A nanobody against YfiO, one mutation at a time

The surface that our nanobody covered was a mostly helical patch of YfiO, a subunit of the outer membrane protein assembly complex in Enterobacterales. Picture a nonpolar stretch of methionine, leucine and proline side chains, with a glutamate and an arginine along one helix and a lysine reaching out from another.

Here is the target sequence: MPQSVLFFLKNRLAKYELSVAKFYTKRGAYVAVINRVEQMMRDYPDTEATREALVYMENAYKKLGLTQEADKVASLIAANPA

And here is the nanobody we started from: QVQLVESGGGLVQPGGSLRLSCAASRSIFDHFETGWYRQAPGKERESVASHYGGGFILYADSVKGRFTISRDNAKNTVYLQMNSLKPEDTAVYYCTTQKRGDPERSWGQGTQVTVSS

Backbone model:
């Protein structure tokens, strides 16, 4: 499979996963948000969708009262701009 | 639970270098995070370096450019190379890891680093 097709497919899969993280955010399922973004960081690290997903992960940590983890994600966002 | 054992701490002069090692009892490289925290006397434990895989690495601002986190998968070992050490780096350094989908961390016992004339 050509590399350009693989890159396109990975970006589409990452956008789908981002939409799932957004859905869980609306439902208040914050542990599920974190789990999805963790998977995106493993499987789709070089995609714009994963960088955007970090914002949802930070919010999820904040909502769970996990302030130190939220601050670390905020720093990751600053180090990996969209 | 995985067991983590730190080594490589000691007394060093300002400007010196140390390399910390963290040996894990089983593979931790599929974990969400492996990293290093430190705690100076009278202060809260703070993150120093975190390795999330996929090219995601985070350093505290106070150590950027001086410290480097690395891993040796074959040895189940995480390293922290500390260069240009300052008295402010004096602390107990802890190795830590977090499994995917698990908000709880595993911690080592810590190794003392003292930077002093």
């Amino acid at each position: 499979m050509p590399q350009s097709v693989l890159f396109f497919l990975k970006n589409r899969l990452a956008k789908y996963e981002l939409s799932v993280a957004k859905f869980y955010t609306k439902r208040g399922a914050y542990v599920a948000v974190i789990n999805r973004v963790e998977q995106m960081m493993r499987d789709y690290p070089d995609t714009e969708a994963t960088r955007e997903a970090l914002v949802y992960m930070e919010n999820a940590y904040k909502k769970l009262g996990l302030t130190q983890e939220a601050d670390k994600v905020a720093s990751l966002i600053a180090a990996n701009p969209a | 639970q995985v067991q983590l054992v730190e080594s490589g701490g000691g007394l060093v002069q300002p400007g010196g270098s140390l390399r910390l090692s963290c040996a894990a009892s089983r593979s931790i490289f599929d974990h969400f995070e492996t990293g290093w925290y430190r705690q100076a006397p009278g202060k809260e434990r703070e993150s120093v370096a975190s390795h999330y895989g996929g090219g995601f690495i985070l350093y505290a601002d106070s150590v950027k450019g001086r410290f480097t986190i690395s891993r040796d998968n074959a040895k189940n070992t995480v390293y922290l190379q500390m260069n240009s050490l300052k008295p402010e780096d004096t602390a107990v350094y802890y190795c830590t890891t977090q499994k995917r989908g698990d908000p709880e961390r595993s911690w080592g016992q810590g190794t003392q680093v003292t930077v002093s004339s």

All the complexes were computer models, so the contacts and binding outcomes were predictions rather than measurements. Residues were numbered sequentially along each chain, without an antibody numbering scheme.

At the start, all three of the binder's variable loops, the CDRs, reached the target. In CDR1, F32 lay against target E38, M41 and M57. In CDR2, Y52, F56 and L58 covered the region around target M41 and L76, while in CDR3, R100 and G101 hydrogen-bonded to target E38. The target's K72 formed a salt bridge with binder E33 and hydrogen bonds with binder Y37 and S50. In each round, a script made a mutation in the best design so far, which I'll call the template, and the result was compared with that template.

Round 1. We began in CDR1 with D30T, at an aspartate that only grazed target R42. The mutant was predicted to bind worse, so the starting design remained the template. Threonine made no lasting contact with the target. The aspartate may have offered a useful attraction to the arginine, since opposite charges can interact without close packing.

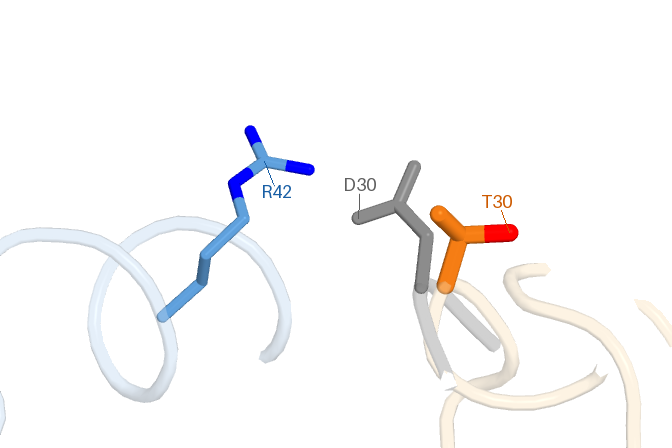
D30T is shown near target R42, with the old side chain in gray, the new one in orange and target residues in blue. Dashes in these pictures mark polar contacts in a single prediction; the discussion ignores those that don't recur across predictions.

Round 2. R100D reversed a charge in CDR3, where the arginine hydrogen-bonded to the backbone of target E38 and rested against target R42, despite their like charges. This was predicted to be harmful and was dropped. The aspartate formed a salt bridge with R42, but it lost the backbone bond and pressed against the negative E38. It apparently traded one repulsion for another.

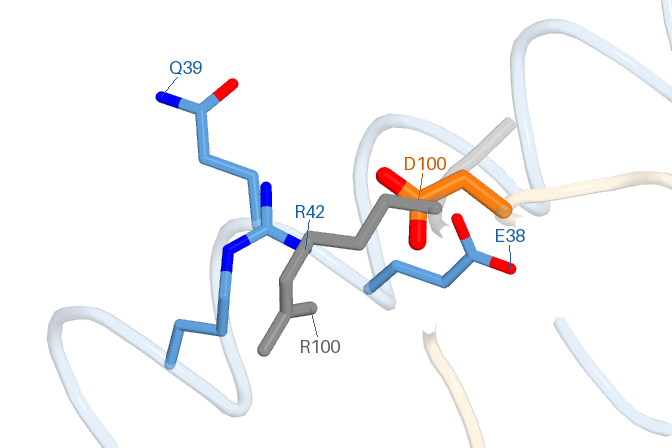
R100D is shown with target E38, Q39 and R42.

Round 3. R100Y put an aromatic ring in place of that same arginine, beside target E38 and R42. The design was far superior by the score and became the template. Tyrosine lay against both residues. Elsewhere, the backbone of binder R45 gained a hydrogen bond to target Q68, binder Y52 gained one to target K72, and binder F32 lost touch with target M57. A broad, neutral ring could plausibly cover the oppositely charged pair without repelling either member.

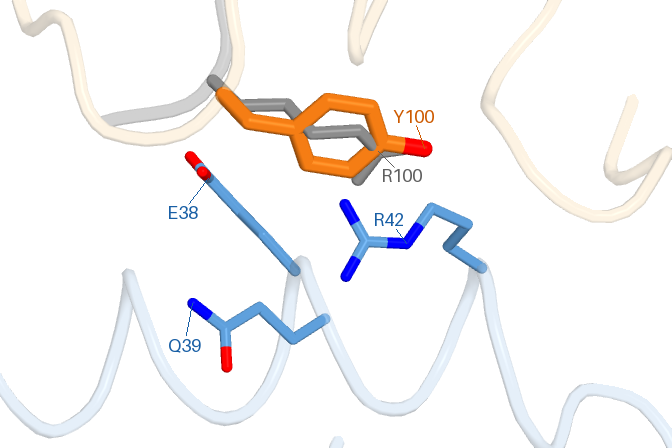
R100Y is shown with target E38, Q39 and R42.

Round 4. In CDR2, G54N added a side chain to a glycine that skimmed target M41, R42 and P45. The mutation was expected to reduce affinity sharply, and glycine stayed. N54 made a backbone-to-backbone hydrogen bond with M41 and also bonded to the backbone of R42, while binder F32 and F56 picked up target M57 and T50, respectively. However, binder R45 lost its bond to target Q68, and binder S47 and L58 came away from target K72. Making room for asparagine may have unsettled the rest of the interface.

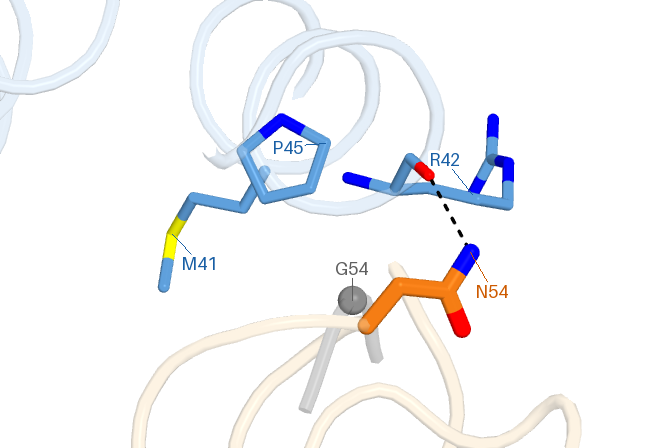
G54N is shown with target M41, R42 and P45.

Round 5. G54Q tried a longer amide at that glycine, again near target M41, R42 and P45. It was predicted to be strongly deleterious and was discarded. Glutamine leaned on R42 and P45, and the contacts alone did not explain the penalty. Taken together, the two amides suggested that this loop needed glycine's small size or its backbone freedom.

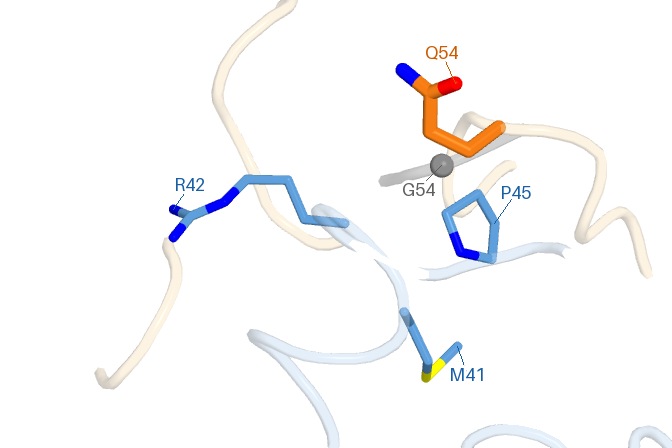
G54Q is shown with target M41, R42 and P45.

Round 6. F56W enlarged a CDR2 ring that, in this template, touched target M41, P45 and N80. The mutant was predicted to bind better, so W56 joined Y100 in the template. Tryptophan kept those contacts, reached target T50, L54 and L76, and hydrogen-bonded to the backbone of M41. Its indole probably filled this largely nonpolar surface more fully, while supplying an NH donor that phenylalanine lacks.

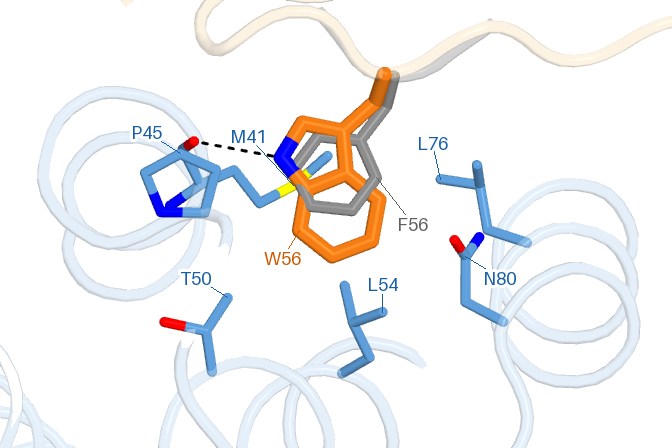
F56W is shown with target M41, P45, T50, L54, L76 and N80.

Round 7. G53E placed an acid in CDR2, at a glycine in faint contact with target M41 and R42. The change was predicted to be neutral and was not carried forward. Glutamate settled against R42 without forming a salt bridge. There seemed to be room for a side chain here, though little to gain from this one.

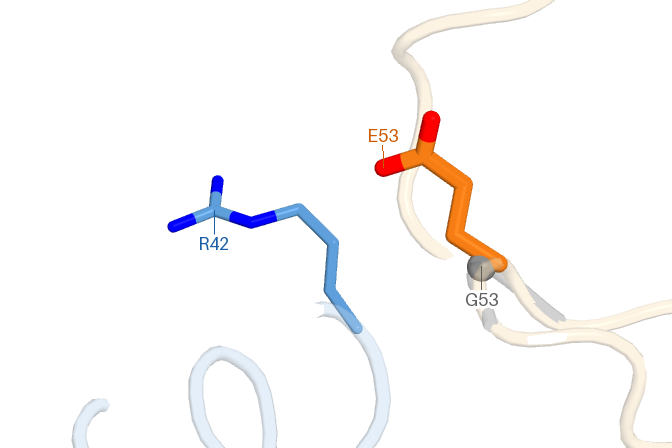
G53E is shown beside target R42.

Round 8. Y100I exchanged the CDR3 ring covering target E38 and R42 for a branched aliphatic side chain. The result was far inferior by the score, and tyrosine stayed. Isoleucine still touched both residues, and binder F32 regained target M57, but binder W56 lost its hydrogen bond to target M41 and its contact with target T50. Nonpolar bulk alone was apparently no substitute for a flat ring.

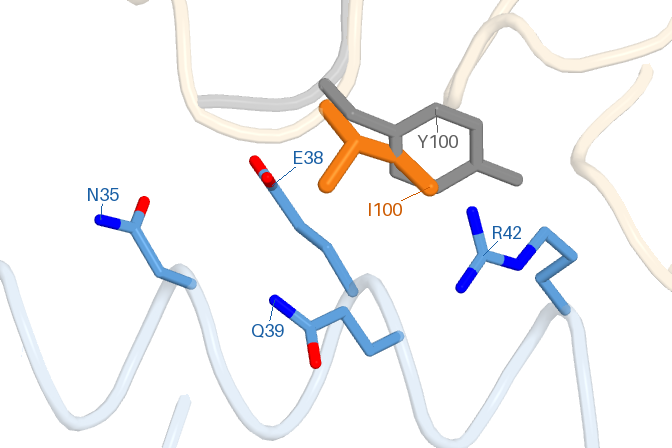
Y100I is shown with target N35, E38, Q39 and R42.

Round 9. Y52F removed the hydroxyl from a CDR2 tyrosine that sat against target M41 and L76. This was predicted to be harmless but no improvement, so the template was unchanged. Phenylalanine made the same contacts, which suggested that the ring did most of the work.

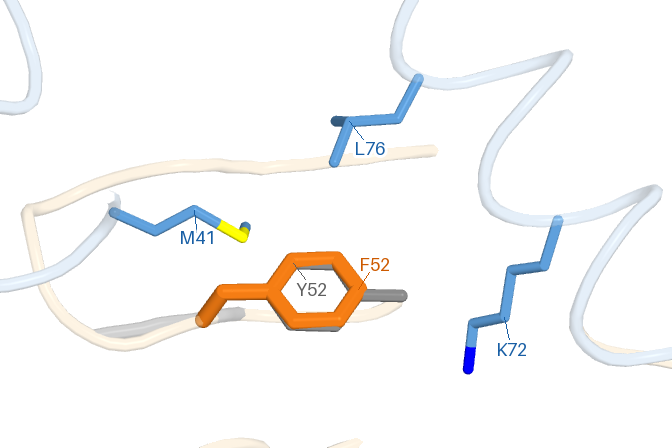
Y52F is shown with target M41, K72 and L76.

Round 10. Back in CDR3, Y100N put a small amide where tyrosine lay across target E38 and R42. Predicted binding was much worse, and the mutation was set aside. Asparagine hardly reached either residue, although binder F32 recovered its contact with target M57. The likely cost was leaving the charged pair uncovered.

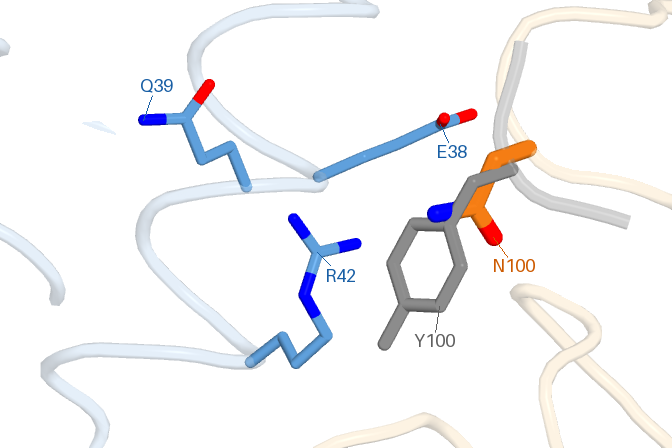
Y100N is shown with target E38, Q39 and R42.

Round 11. P103L changed a CDR3 proline that had no consistent contact with the target. It was expected to enhance affinity, and L103 entered the template. Leucine reached target L66, binder F32 regained target M57, and binder E33 now sat near the like-charged target E69. The new hydrophobic contact was a plausible source of the gain, though releasing proline's constraint on the loop could also have contributed.

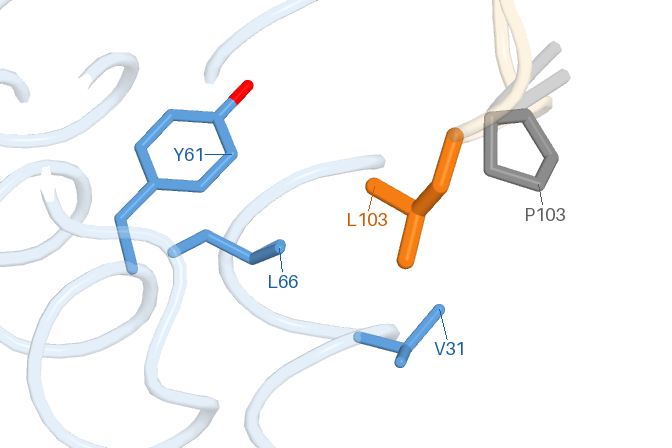
P103L is shown with target V31, Y61 and L66.

Round 12. S50R replaced a small CDR2 serine that hydrogen-bonded to target K72. The mutation was predicted to be very harmful and was rejected. The modeled complex had no reliable pose, so I can't tell you what the arginine touched. One reasonable guess is that a long, positive side chain both crowded and repelled the lysine.

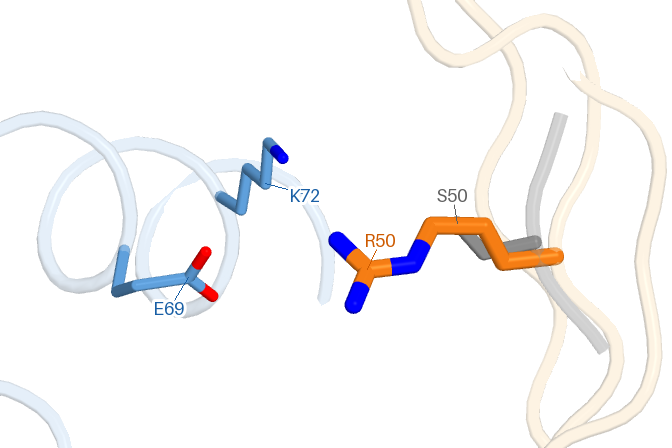
S50R is shown with target E69 and K72.

Round 13. E33A removed a CDR1 charge that had both a salt bridge to target K72 and a like-charged neighbor in target E69. This mutant was predicted to bind far worse, and glutamate was retained. Alanine found no stable partner on the target. The attraction to K72 presumably outweighed any repulsion from E69.

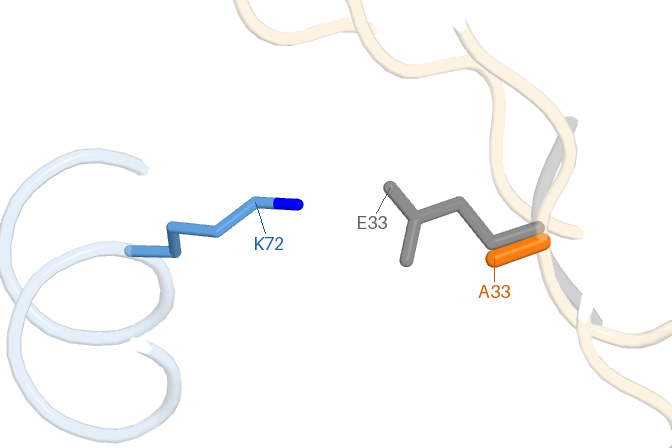
E33A is shown beside target K72.

Round 14. E33Y put a ring and a hydroxyl in place of the same glutamate, the salt-bridge partner of target K72. A large loss of affinity was expected, so the template stood. Tyrosine did hydrogen-bond to K72, but binder F32 lost target M57 and binder L103 lost target L66. Alongside the alanine result, this pointed to a need for the negative charge itself.

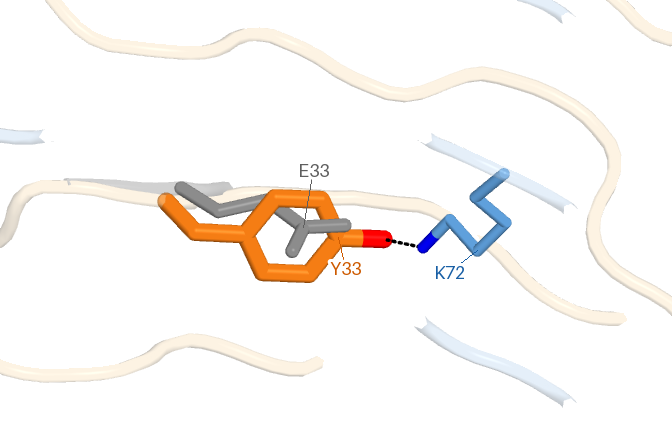
E33Y is shown beside target K72.

Round 15. Y52F came up again, now in the template carrying L103, with the CDR2 tyrosine still against target M41 and L76. By the score the two designs were about level, and tyrosine stayed. Phenylalanine once more preserved both contacts, so the hydroxyl appeared dispensable in this background too.

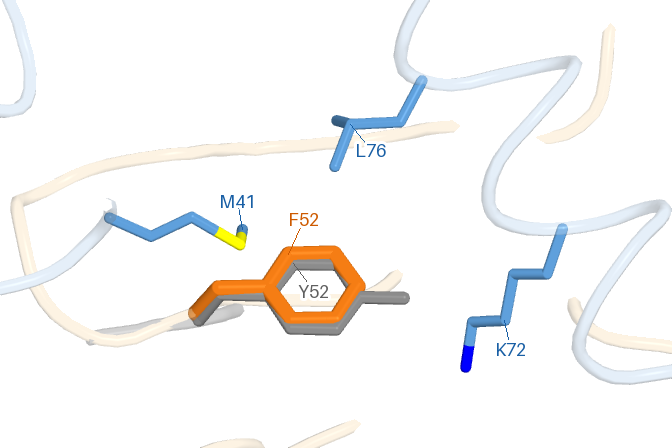
Y52F is shown with target M41, K72 and L76.

Round 16. W56I shrank the CDR2 residue that bonded to the backbone of target M41 and spread over target M41, P45, T50, L54, L76 and N80. It was predicted to be severely deleterious and was not kept. Isoleucine merely brushed M41 and L76, and the nanobody shifted on the target. Binder R105 lost a salt bridge with target E69, and binder E33 also moved away from that glutamate. The large ring had probably helped to anchor the whole pose.

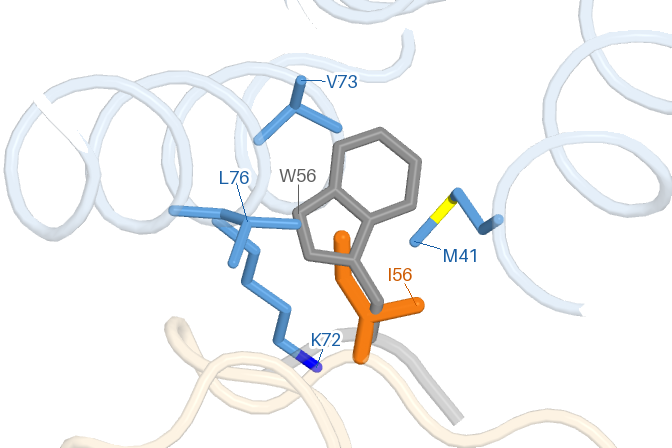
W56I is shown with target M41, K72, V73 and L76, with the old binder overlaid on the new pose.

Round 17. F32G stripped away the CDR1 ring that lay against target E38, M41 and M57. The design was inferior by the score, so phenylalanine remained. Glycine kept only a glancing contact with E38. Binder Y52 now touched M57, binder Q98 bonded to target Y61, and binder W56 switched its hydrogen bond from the backbone of target M41 to that of P45. Meanwhile, binder G101 lost its bond to E38, and binder L103 left target L66. The rearrangement seemed to compensate only partly for the missing ring.

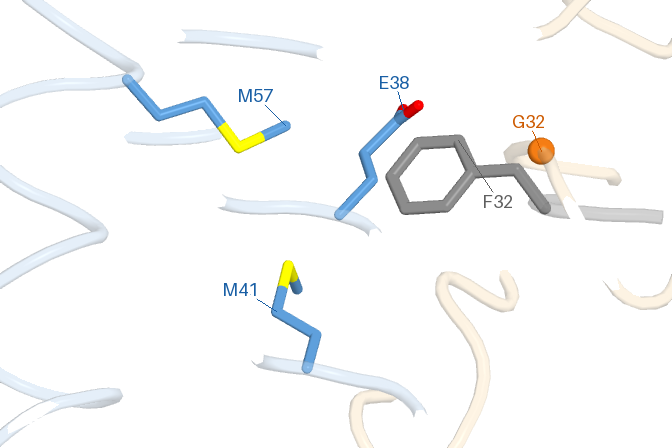
F32G is shown with target E38, M41 and M57.

Round 18. Y100L substituted leucine for the CDR3 tyrosine resting on target E38 and R42. The mutant was predicted to bind much worse, and the template held. Leucine touched both residues too, so the contacts did not account for the difference. Given the other substitutions here, a preference for a broad aromatic face was the simplest inference, although a role for the hydroxyl was not excluded.

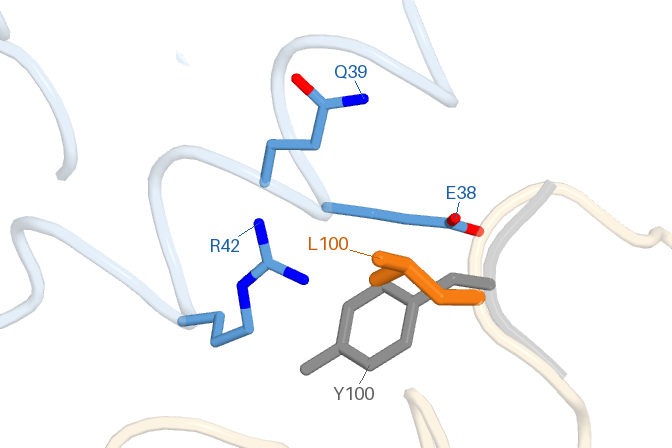
Y100L is shown with target E38, Q39 and R42.

The best design overall was F56W+R100Y+P103L. It was predicted to bind far better than the starting nanobody, and its interface was modeled with confidence.

Here is its sequence: QVQLVESGGGLVQPGGSLRLSCAASRSIFDHFETGWYRQAPGKERESVASHYGGGWILYADSVKGRFTISRDNAKNTVYLQMNSLKPEDTAVYYCTTQKYGDLERSWGQGTQVTVSS

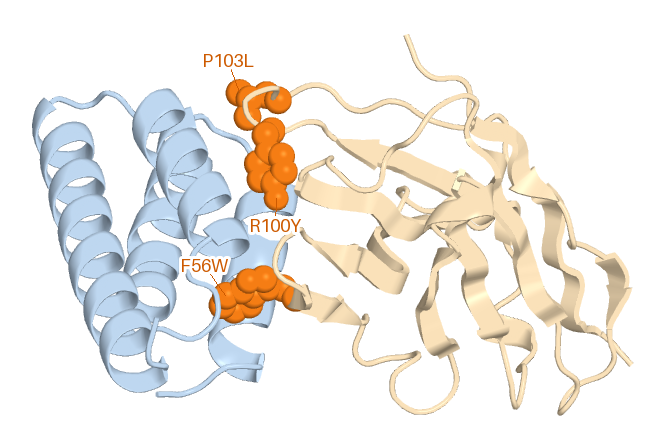
The whole final complex is shown with the target in pale blue, the binder in pale orange and the side chains that differ from the start as orange spheres.

So what did this target want from a binder? The predictions favored aromatic rings: tyrosine at binder position 100, across target E38 and R42, and tryptophan at 56, over the surface around target M41, P45 and L76. They also favored keeping binder F32 and placing a leucine at 103, within reach of target L66. At binder position 52, tyrosine and phenylalanine served about equally. Around target K72, the preferred arrangement was an acid at binder position 33 and a small hydrogen-bonding residue at 50.

The predictions argued against smaller, nonaromatic residues at binder positions 32, 56 and 100, against losing the charge at 33, and against arginine at 50 or an amide in place of glycine at 54. Several of those mutants gained a hydrogen bond or a salt bridge and were still predicted to bind worse. The favored designs added nonpolar or aromatic coverage while keeping the polar network around target K72 intact.